Mutations in a minibinder against an RNase H type-1 domain-containing protein from Lactobacillales

Target sequence: MLTIHVDASTKGNPGPSGGGFVLSGETLHIQQAFALNGDLTNHQAEFASLLYTLEYLIAHNLTDKTIMIYTDSKILAQTIEKDYAKNSEYQKYLLEIKEKLQMFLLIFINWIPEAKNKGADHLARQGLSKRLKQV

Starting binder sequence: NLLRQFVRNIIRLLRRVFGDNSEVVEEIVEAYKNPDLTAEDIIRIIRRLKREQGEGDEKVDRIFDRFIKALNALQQ

Modelled complex:
Amino acid sequence: MLTIHVDASTKGNPGPSGGGFVLSGETLHIQQAFALNGDLTNHQAEFASLLYTLEYLIAHNLTDKTIMIYTDSKILAQTIEKDYAKNSEYQKYLLEIKEKLQMFLLIFINWIPEAKNKGADHLARQGLSKRLKQV
Amino acid sequence: NLLRQFVRNIIRLLRRVFGDNSEVVEEIVEAYKNPDLTAEDIIRIIRRLKREQGEGDEKVDRIFDRFIKALNALQQ
């Protein structure tokens, strides 16, 4: 079983953004901090950070694992749970996320309080720093 | 508690597969009410359900096998 904490960080709203995740389990411990493309709202950045994380898992052949993902974004978790987004901007992200989730054998998205997501928050701020340094 | 979080996700998945009022879902939900729940308690239930419910559907059978594999890993 793998557990993954995911977060995002944005300068402004909308603005340049970064993401981060902490993956743990099965003797693995992986920390990633990454730039996100474009100028995103705080909520869009959370969706984009999850999408990047899913793409990372697919690219590294981890889709056959049991995966528990944790986000402090209530909108993200609720949107995935309901399989519905009222906002058209989230609808585009939802469709891409659903496509990626179908590639996984057993994957769950869970909400947690922000106070329990500090490791991922730190990495997301590093990801934002990387974004701000791009030429 | 990682075990309780995982069992909660099992319940969520089984509700999507069997419906909210299925006997399969109700049995796991009833076990989840026990604060002293162990991975072995859930493994025993899932192995019985696998024998009784998974016969006609290979996808369901594979899902149960993965629940058992993940629950065994949580004991280590």

All structures and effects on binding described here were computed, not measured.

1. Phe67→Tyr, in binder helix 4, made the design far less likely to bind than the start, by the model. Phe67 had rested against target Leu106. Tyrosine kept that contact and added a hydrogen bond to the backbone of target Leu105, but the binder adopted a different pose, perhaps because the original one could not accommodate the hydroxyl.

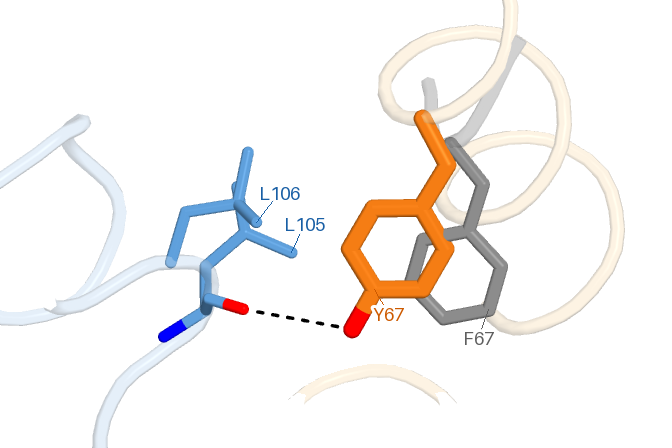
Phe67→Tyr, with the old binder superimposed on the new pose, showing the old side chain in gray, the new one in orange, and target Leu105 and Leu106 in blue. In every panel, a dashed line is a polar contact in that particular model; the text counts only contacts that most of the models share.

2. With Asn9→Trp in helix 1, predicted binding became far less likely. Asn9 had lain against target Phe108 and hydrogen-bonded to target Asn110, whereas the mutant could not be placed reliably. The bulky indole was probably a poor fit for a site occupied by a small amide.

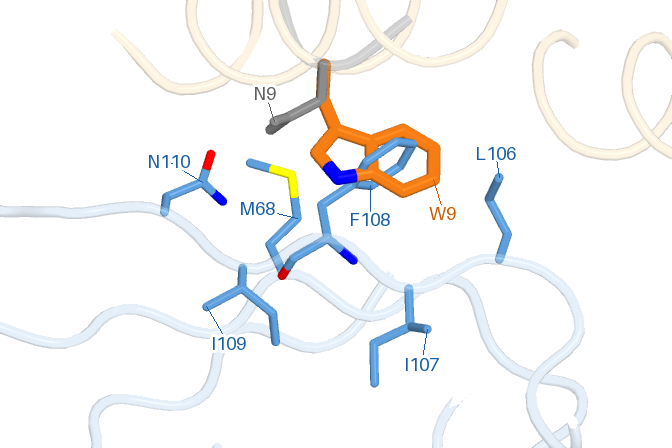
Asn9→Trp, superimposed on the earlier pose, near target Met68, Phe108 and Asn110.

3. The model rated the combination of Arg12→Lys in helix 1 and Arg66→Gln in helix 4 far less likely to bind. Arg12 had formed a salt bridge with target Glu81 and hydrogen bonds to target Asn110 and the Ile109 backbone, while Arg66 had leaned on target Leu105. No dependable pose emerged. Lysine keeps the charge but lacks arginine's spread of hydrogen-bond donors, a possible explanation, although this mutant did not separate the mutations.

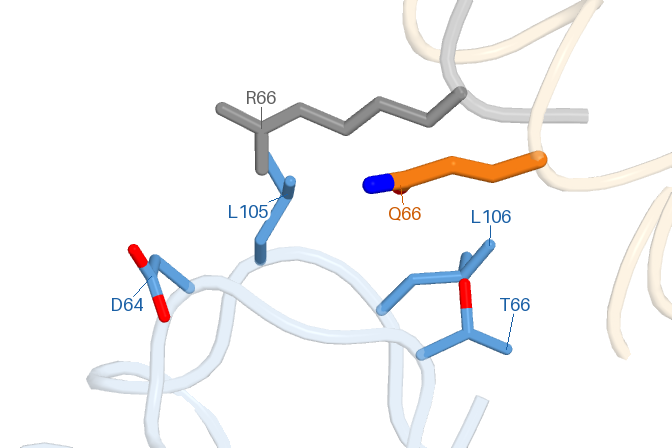
Arg66→Gln beside target Asp64, Thr66, Leu105 and Leu106.

4. Arg66→Glu left the binder far less likely to bind, according to the model. The residue exchanged its contact with target Leu105 for one with Leu106 and a hydrogen bond to target Thr66. The pose shifted: binder Leu2 and Phe6 left target Met1, Leu2 met target Tyr70, and binder Gln5 hydrogen-bonded to the target's Trp111 backbone instead of Tyr70. Reversing the charge may have disturbed the seating of both helices.

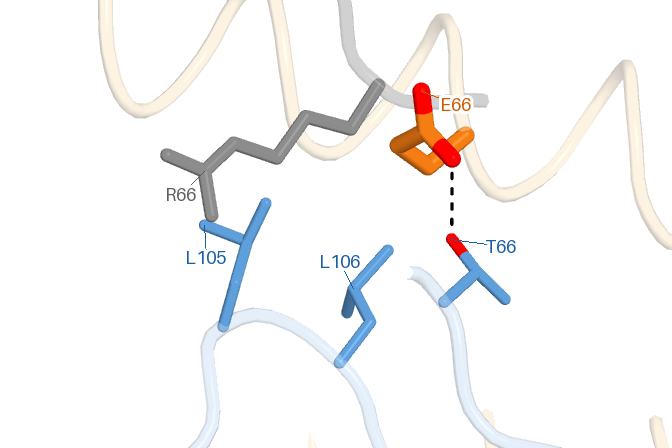
Arg66→Glu with target Thr66, Leu105 and Leu106.

5. Together, Gln5→Asp in helix 1 and Ala70→Thr in helix 4 made binding more likely in the model, and this mutant replaced the start as the running best. Asp5 retained the hydrogen bond to target Tyr70 without glutamine's packing against it. Ala70 had touched only target Thr66; threonine, with both a hydroxyl and a methyl group, also hydrogen-bonded to that residue and reached target Met1. Elsewhere, binder Arg8 gained a hydrogen bond to target Asn110, binder Arg66 met target Leu106, and binder Phe6 lost target Met1. The fuller fit at position 70 was a plausible cause, but neither mutation was tested alone.

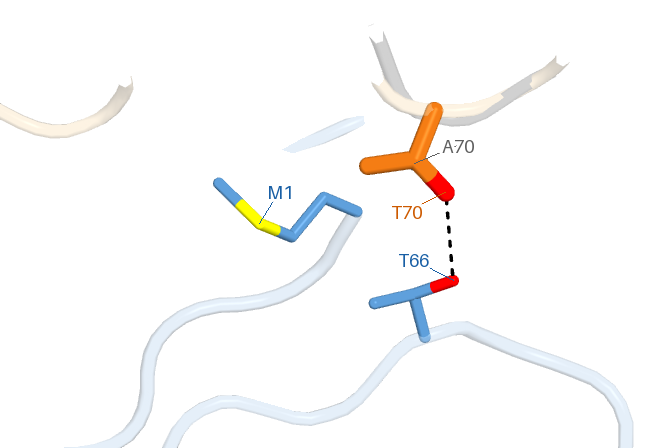
Ala70→Thr next to target Met1 and Thr66.

6. A mutant carrying Phe6→Ile in helix 1 and Arg66→Tyr in helix 4 was computed to be far less likely to bind than the running best. Phe6 had nestled among target Thr66, Leu106 and Phe108. Arg66 had run along target Leu105 and Leu106 and hydrogen-bonded to the target's Asp64 backbone. The mutant had no trustworthy placement, and either removing the ring at position 6 or introducing one at 66 could have been responsible.

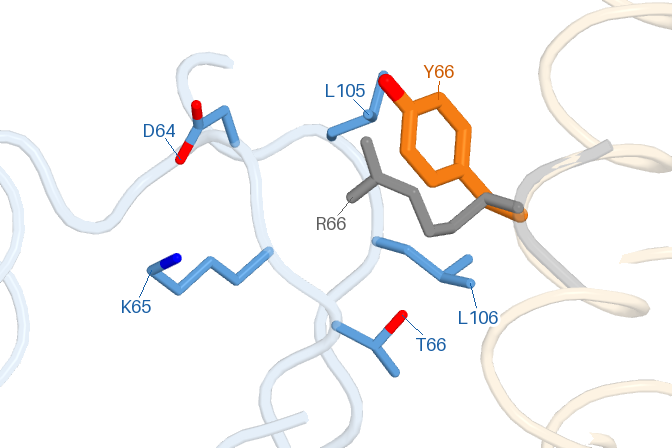
Arg66→Tyr among target Asp64, Lys65, Thr66, Leu105 and Leu106.

7. Pairing Leu2→Ile in helix 1 with Leu74→Asp in helix 4 made modelled binding much less likely. Both leucines had contacted target Met1. Ile2 still did, but Asp74 only grazed it; binder Phe6 regained target Met1, and binder Arg12 lost its hydrogen bond to target Asn110. A carboxylate is a poor partner for methionine's nonpolar side chain, which made Asp74 the likelier, though unproven, cause.

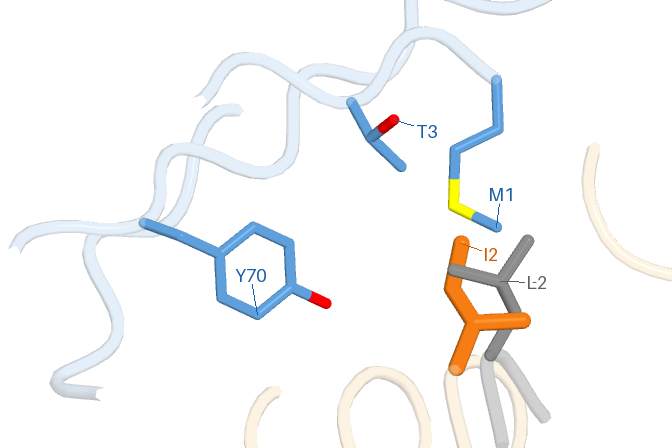
Leu2→Ile near target Met1, Thr3 and Tyr70.

8. Asp5→Asn and Phe6→Leu, neighbours in helix 1, gave a design less likely to bind, by the model. Asn5 lost the hydrogen bond to target Tyr70 and merely brushed that residue and Met68. Leu6 contacted target Met1 instead of Thr66, Leu106 and Phe108, while binder Arg62 settled against target Leu105. Both mutated positions had loosened their hold on former partners, so either could have contributed.

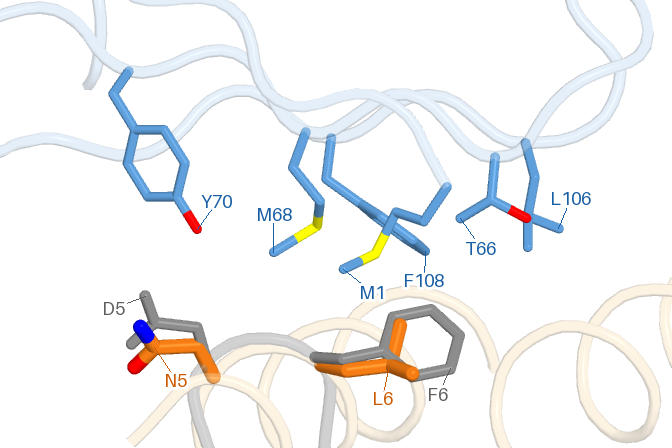
Phe6→Leu and Asp5→Asn with target Met1, Thr66, Met68, Tyr70, Leu106 and Phe108.

9. After Leu2→His, near the start of helix 1, the model judged binding less likely. Histidine lay against target Met1 just as leucine had, so the contacts did not explain the decline.

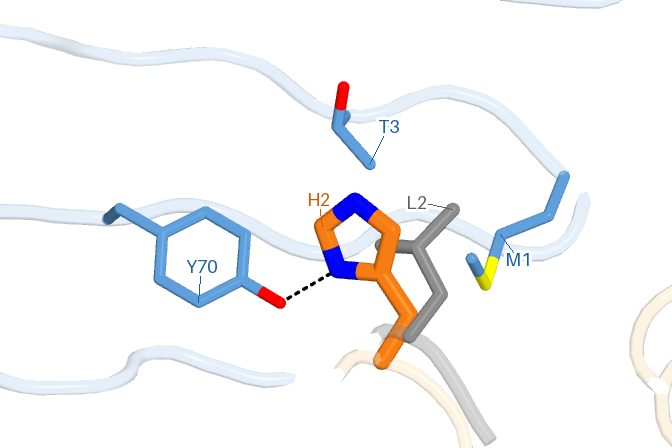
Leu2→His beside target Met1, Thr3 and Tyr70.

10. Asn9→Asp in helix 1 produced a mutant predicted to be far less likely to bind. In the running best, Asn9 sat against target Met68 and Phe108 and hydrogen-bonded to target Asn110; with aspartate, the binder's position became uncertain. Aspartate has nearly the same shape but lacks the amide donor and would bring a charge to nonpolar neighbours. Taken with the tryptophan result, this suggested a need for a small, neutral, polar side chain.

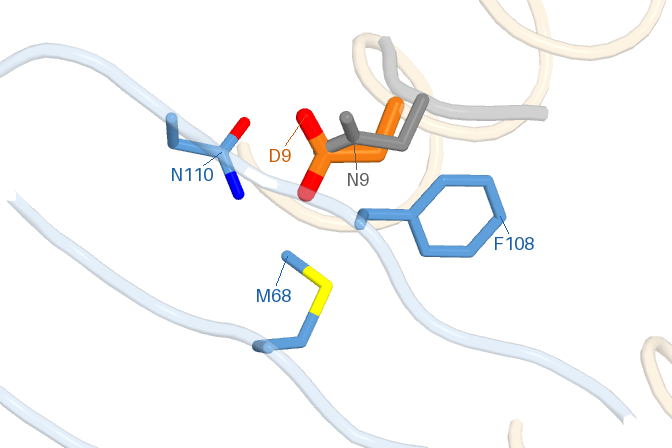
Asn9→Asp, overlaid on the earlier pose, with target Met68, Phe108 and Asn110.

11. Combining Phe6→Leu with Leu13→Ala, both in helix 1, made the design far less likely to bind in the model. Phe6 and Leu13 had both pressed on target Phe108. Leu6 only skimmed target Met1, Thr66, Met68 and Phe108, and Ala13 scarcely reached Phe108. The smaller side chains probably left this hydrophobic patch poorly covered, although their separate shares were unknown.

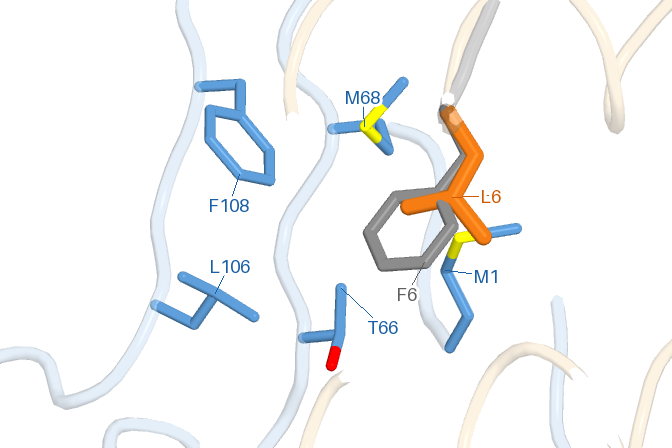
Phe6→Leu among target Met1, Thr66, Met68, Leu106 and Phe108.

12. The Leu2→Ala mutant was, by the model, about as likely to bind as the running best and was not carried forward. Alanine gave up most of leucine's contact with target Met1, and binder Arg8 lost its hydrogen bond to target Asn110. Neither interaction therefore seemed essential, and the earlier cost of histidine may have come from its polar ring rather than the absence of leucine.

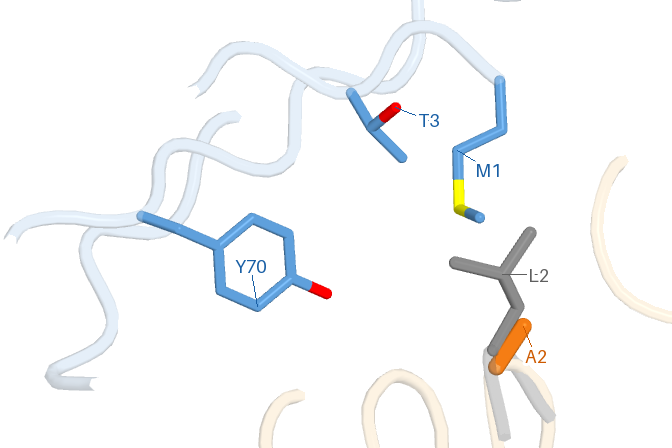
Leu2→Ala with target Met1, Thr3 and Tyr70.

13. Arg62→His in helix 4 lowered the computed likelihood of binding. Arginine had made only glancing contact with target Leu105. Histidine fitted against it more closely, but binder Arg12 lost its hydrogen bond to target Asn110. That loss or the removal of a positive charge may have mattered, though the contacts gave no clear answer.

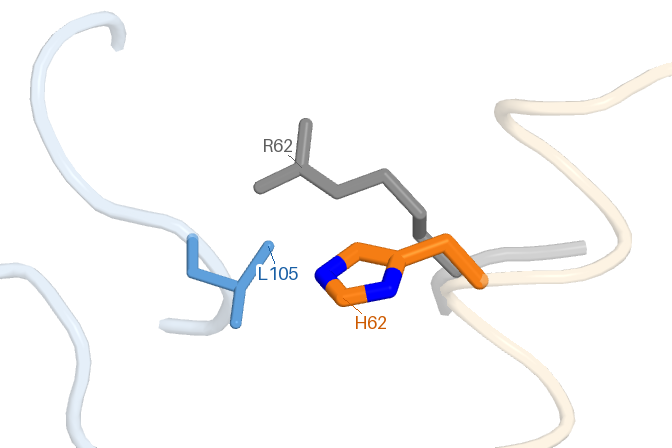
Arg62→His next to target Leu105.

14. With Phe6→Lys in helix 1, the model found the design far less likely to bind. The ring had contacted target Thr66, Leu106 and Phe108, and the mutant yielded no reliable pose. A flexible, charged side chain presumably could not replace it on that largely nonpolar surface. This single mutation showed that position 6 mattered in its own right.

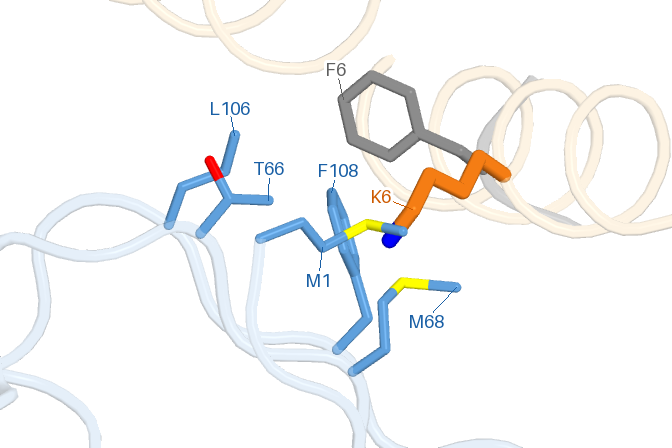
Phe6→Lys, superimposed on the earlier pose, near target Thr66, Met68, Leu106 and Phe108.

15. Arg66→Gln in helix 4 made the binder more likely to bind, by the model, and was kept in the running best. Glutamine preserved the packing against target Leu105 and Leu106 and hydrogen-bonded to target Thr66 in place of the Asp64 backbone. Binder Arg62 closed onto target Leu105, and binder Arg8 lost its hydrogen bond to target Asn110. Glutamate had also bonded to target Thr66 yet fared badly, so the neutral amide may have supplied that bond without putting a negative charge near target Asp64. The result also pointed to Arg12→Lys as the damaging mutation in mutant 3, although the background differed.

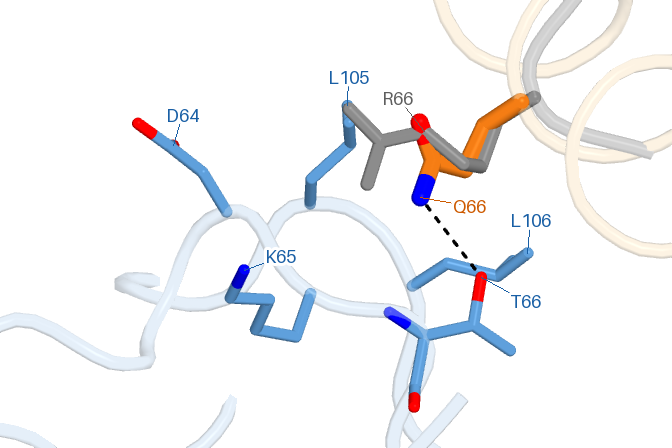
Arg66→Gln with target Asp64, Lys65, Thr66, Leu105 and Leu106.

16. Ser22→His in a binder loop and Leu74→Phe in helix 4 left the predicted likelihood of binding essentially unchanged, and neither was retained. Position 22 made no consistent contact with the target before or after. Phe74 lay against target Met1 as leucine had, and binder Leu2 gained a contact with target Thr3. Position 74 thus appeared to tolerate a larger hydrophobic side chain.

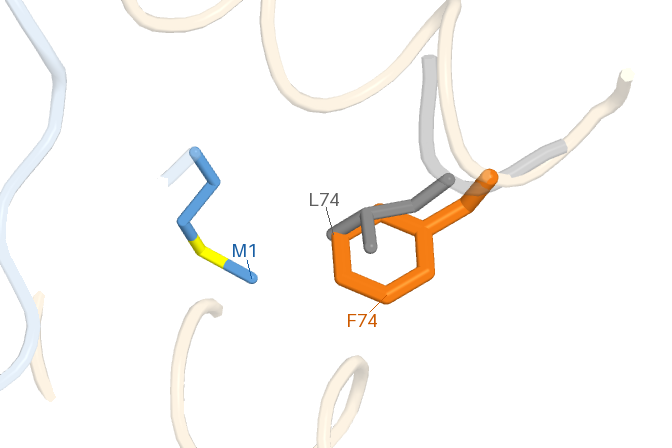
Leu74→Phe beside target Met1.

The best design overall was mutant 15, which carried Gln5→Asp, Arg66→Gln and Ala70→Thr. By the model, it was far more likely to bind than the start, and its interface was predicted with confidence.

Final binder sequence: NLLRDFVRNIIRLLRRVFGDNSEVVEEIVEAYKNPDLTAEDIIRIIRRLKREQGEGDEKVDRIFDQFIKTLNALQQ

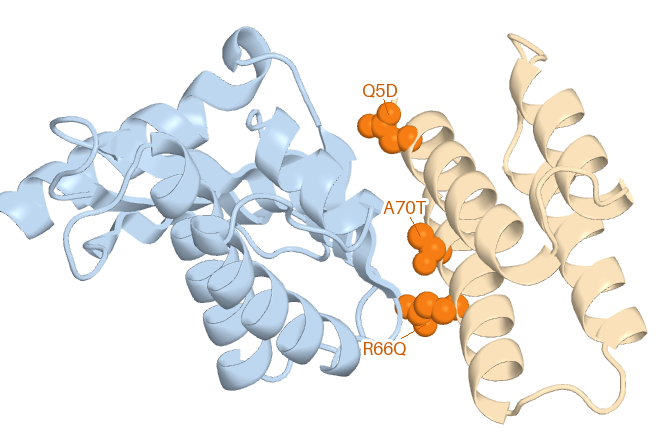
The final complex, with the target in pale blue, the binder in pale orange, and the side chains from Gln5→Asp, Arg66→Gln and Ala70→Thr as orange spheres.

The predictions favored a binder that covered the target's nonpolar Met1, Met68, Leu105, Leu106 and Phe108 and formed hydrogen bonds alongside them. On binder helix 1, they favored phenylalanine at 6 and a small neutral amide at 9, both against target Phe108. Paired mutations also supported, less directly, leucine at 13 on the same ring, arginine at 12 for target Glu81, and aspartate at 5 for target Tyr70. On helix 4, the preferred set was glutamine at 66 and threonine at 70, both hydrogen-bonded to target Thr66, with arginine at 62, phenylalanine at 67 against target Leu106, and leucine or phenylalanine at 74 against target Met1. Binder position 2 accepted leucine or alanine.

The changes to avoid in the binder were charge at 6, bulk or negative charge at 9, glutamate at 66, tyrosine at 67, histidine at 2 or 62, and probably smaller side chains at 6, lysine at 12 and aspartate at 74. A new hydrogen bond was not enough to improve predicted binding in the mutants whose pose moved.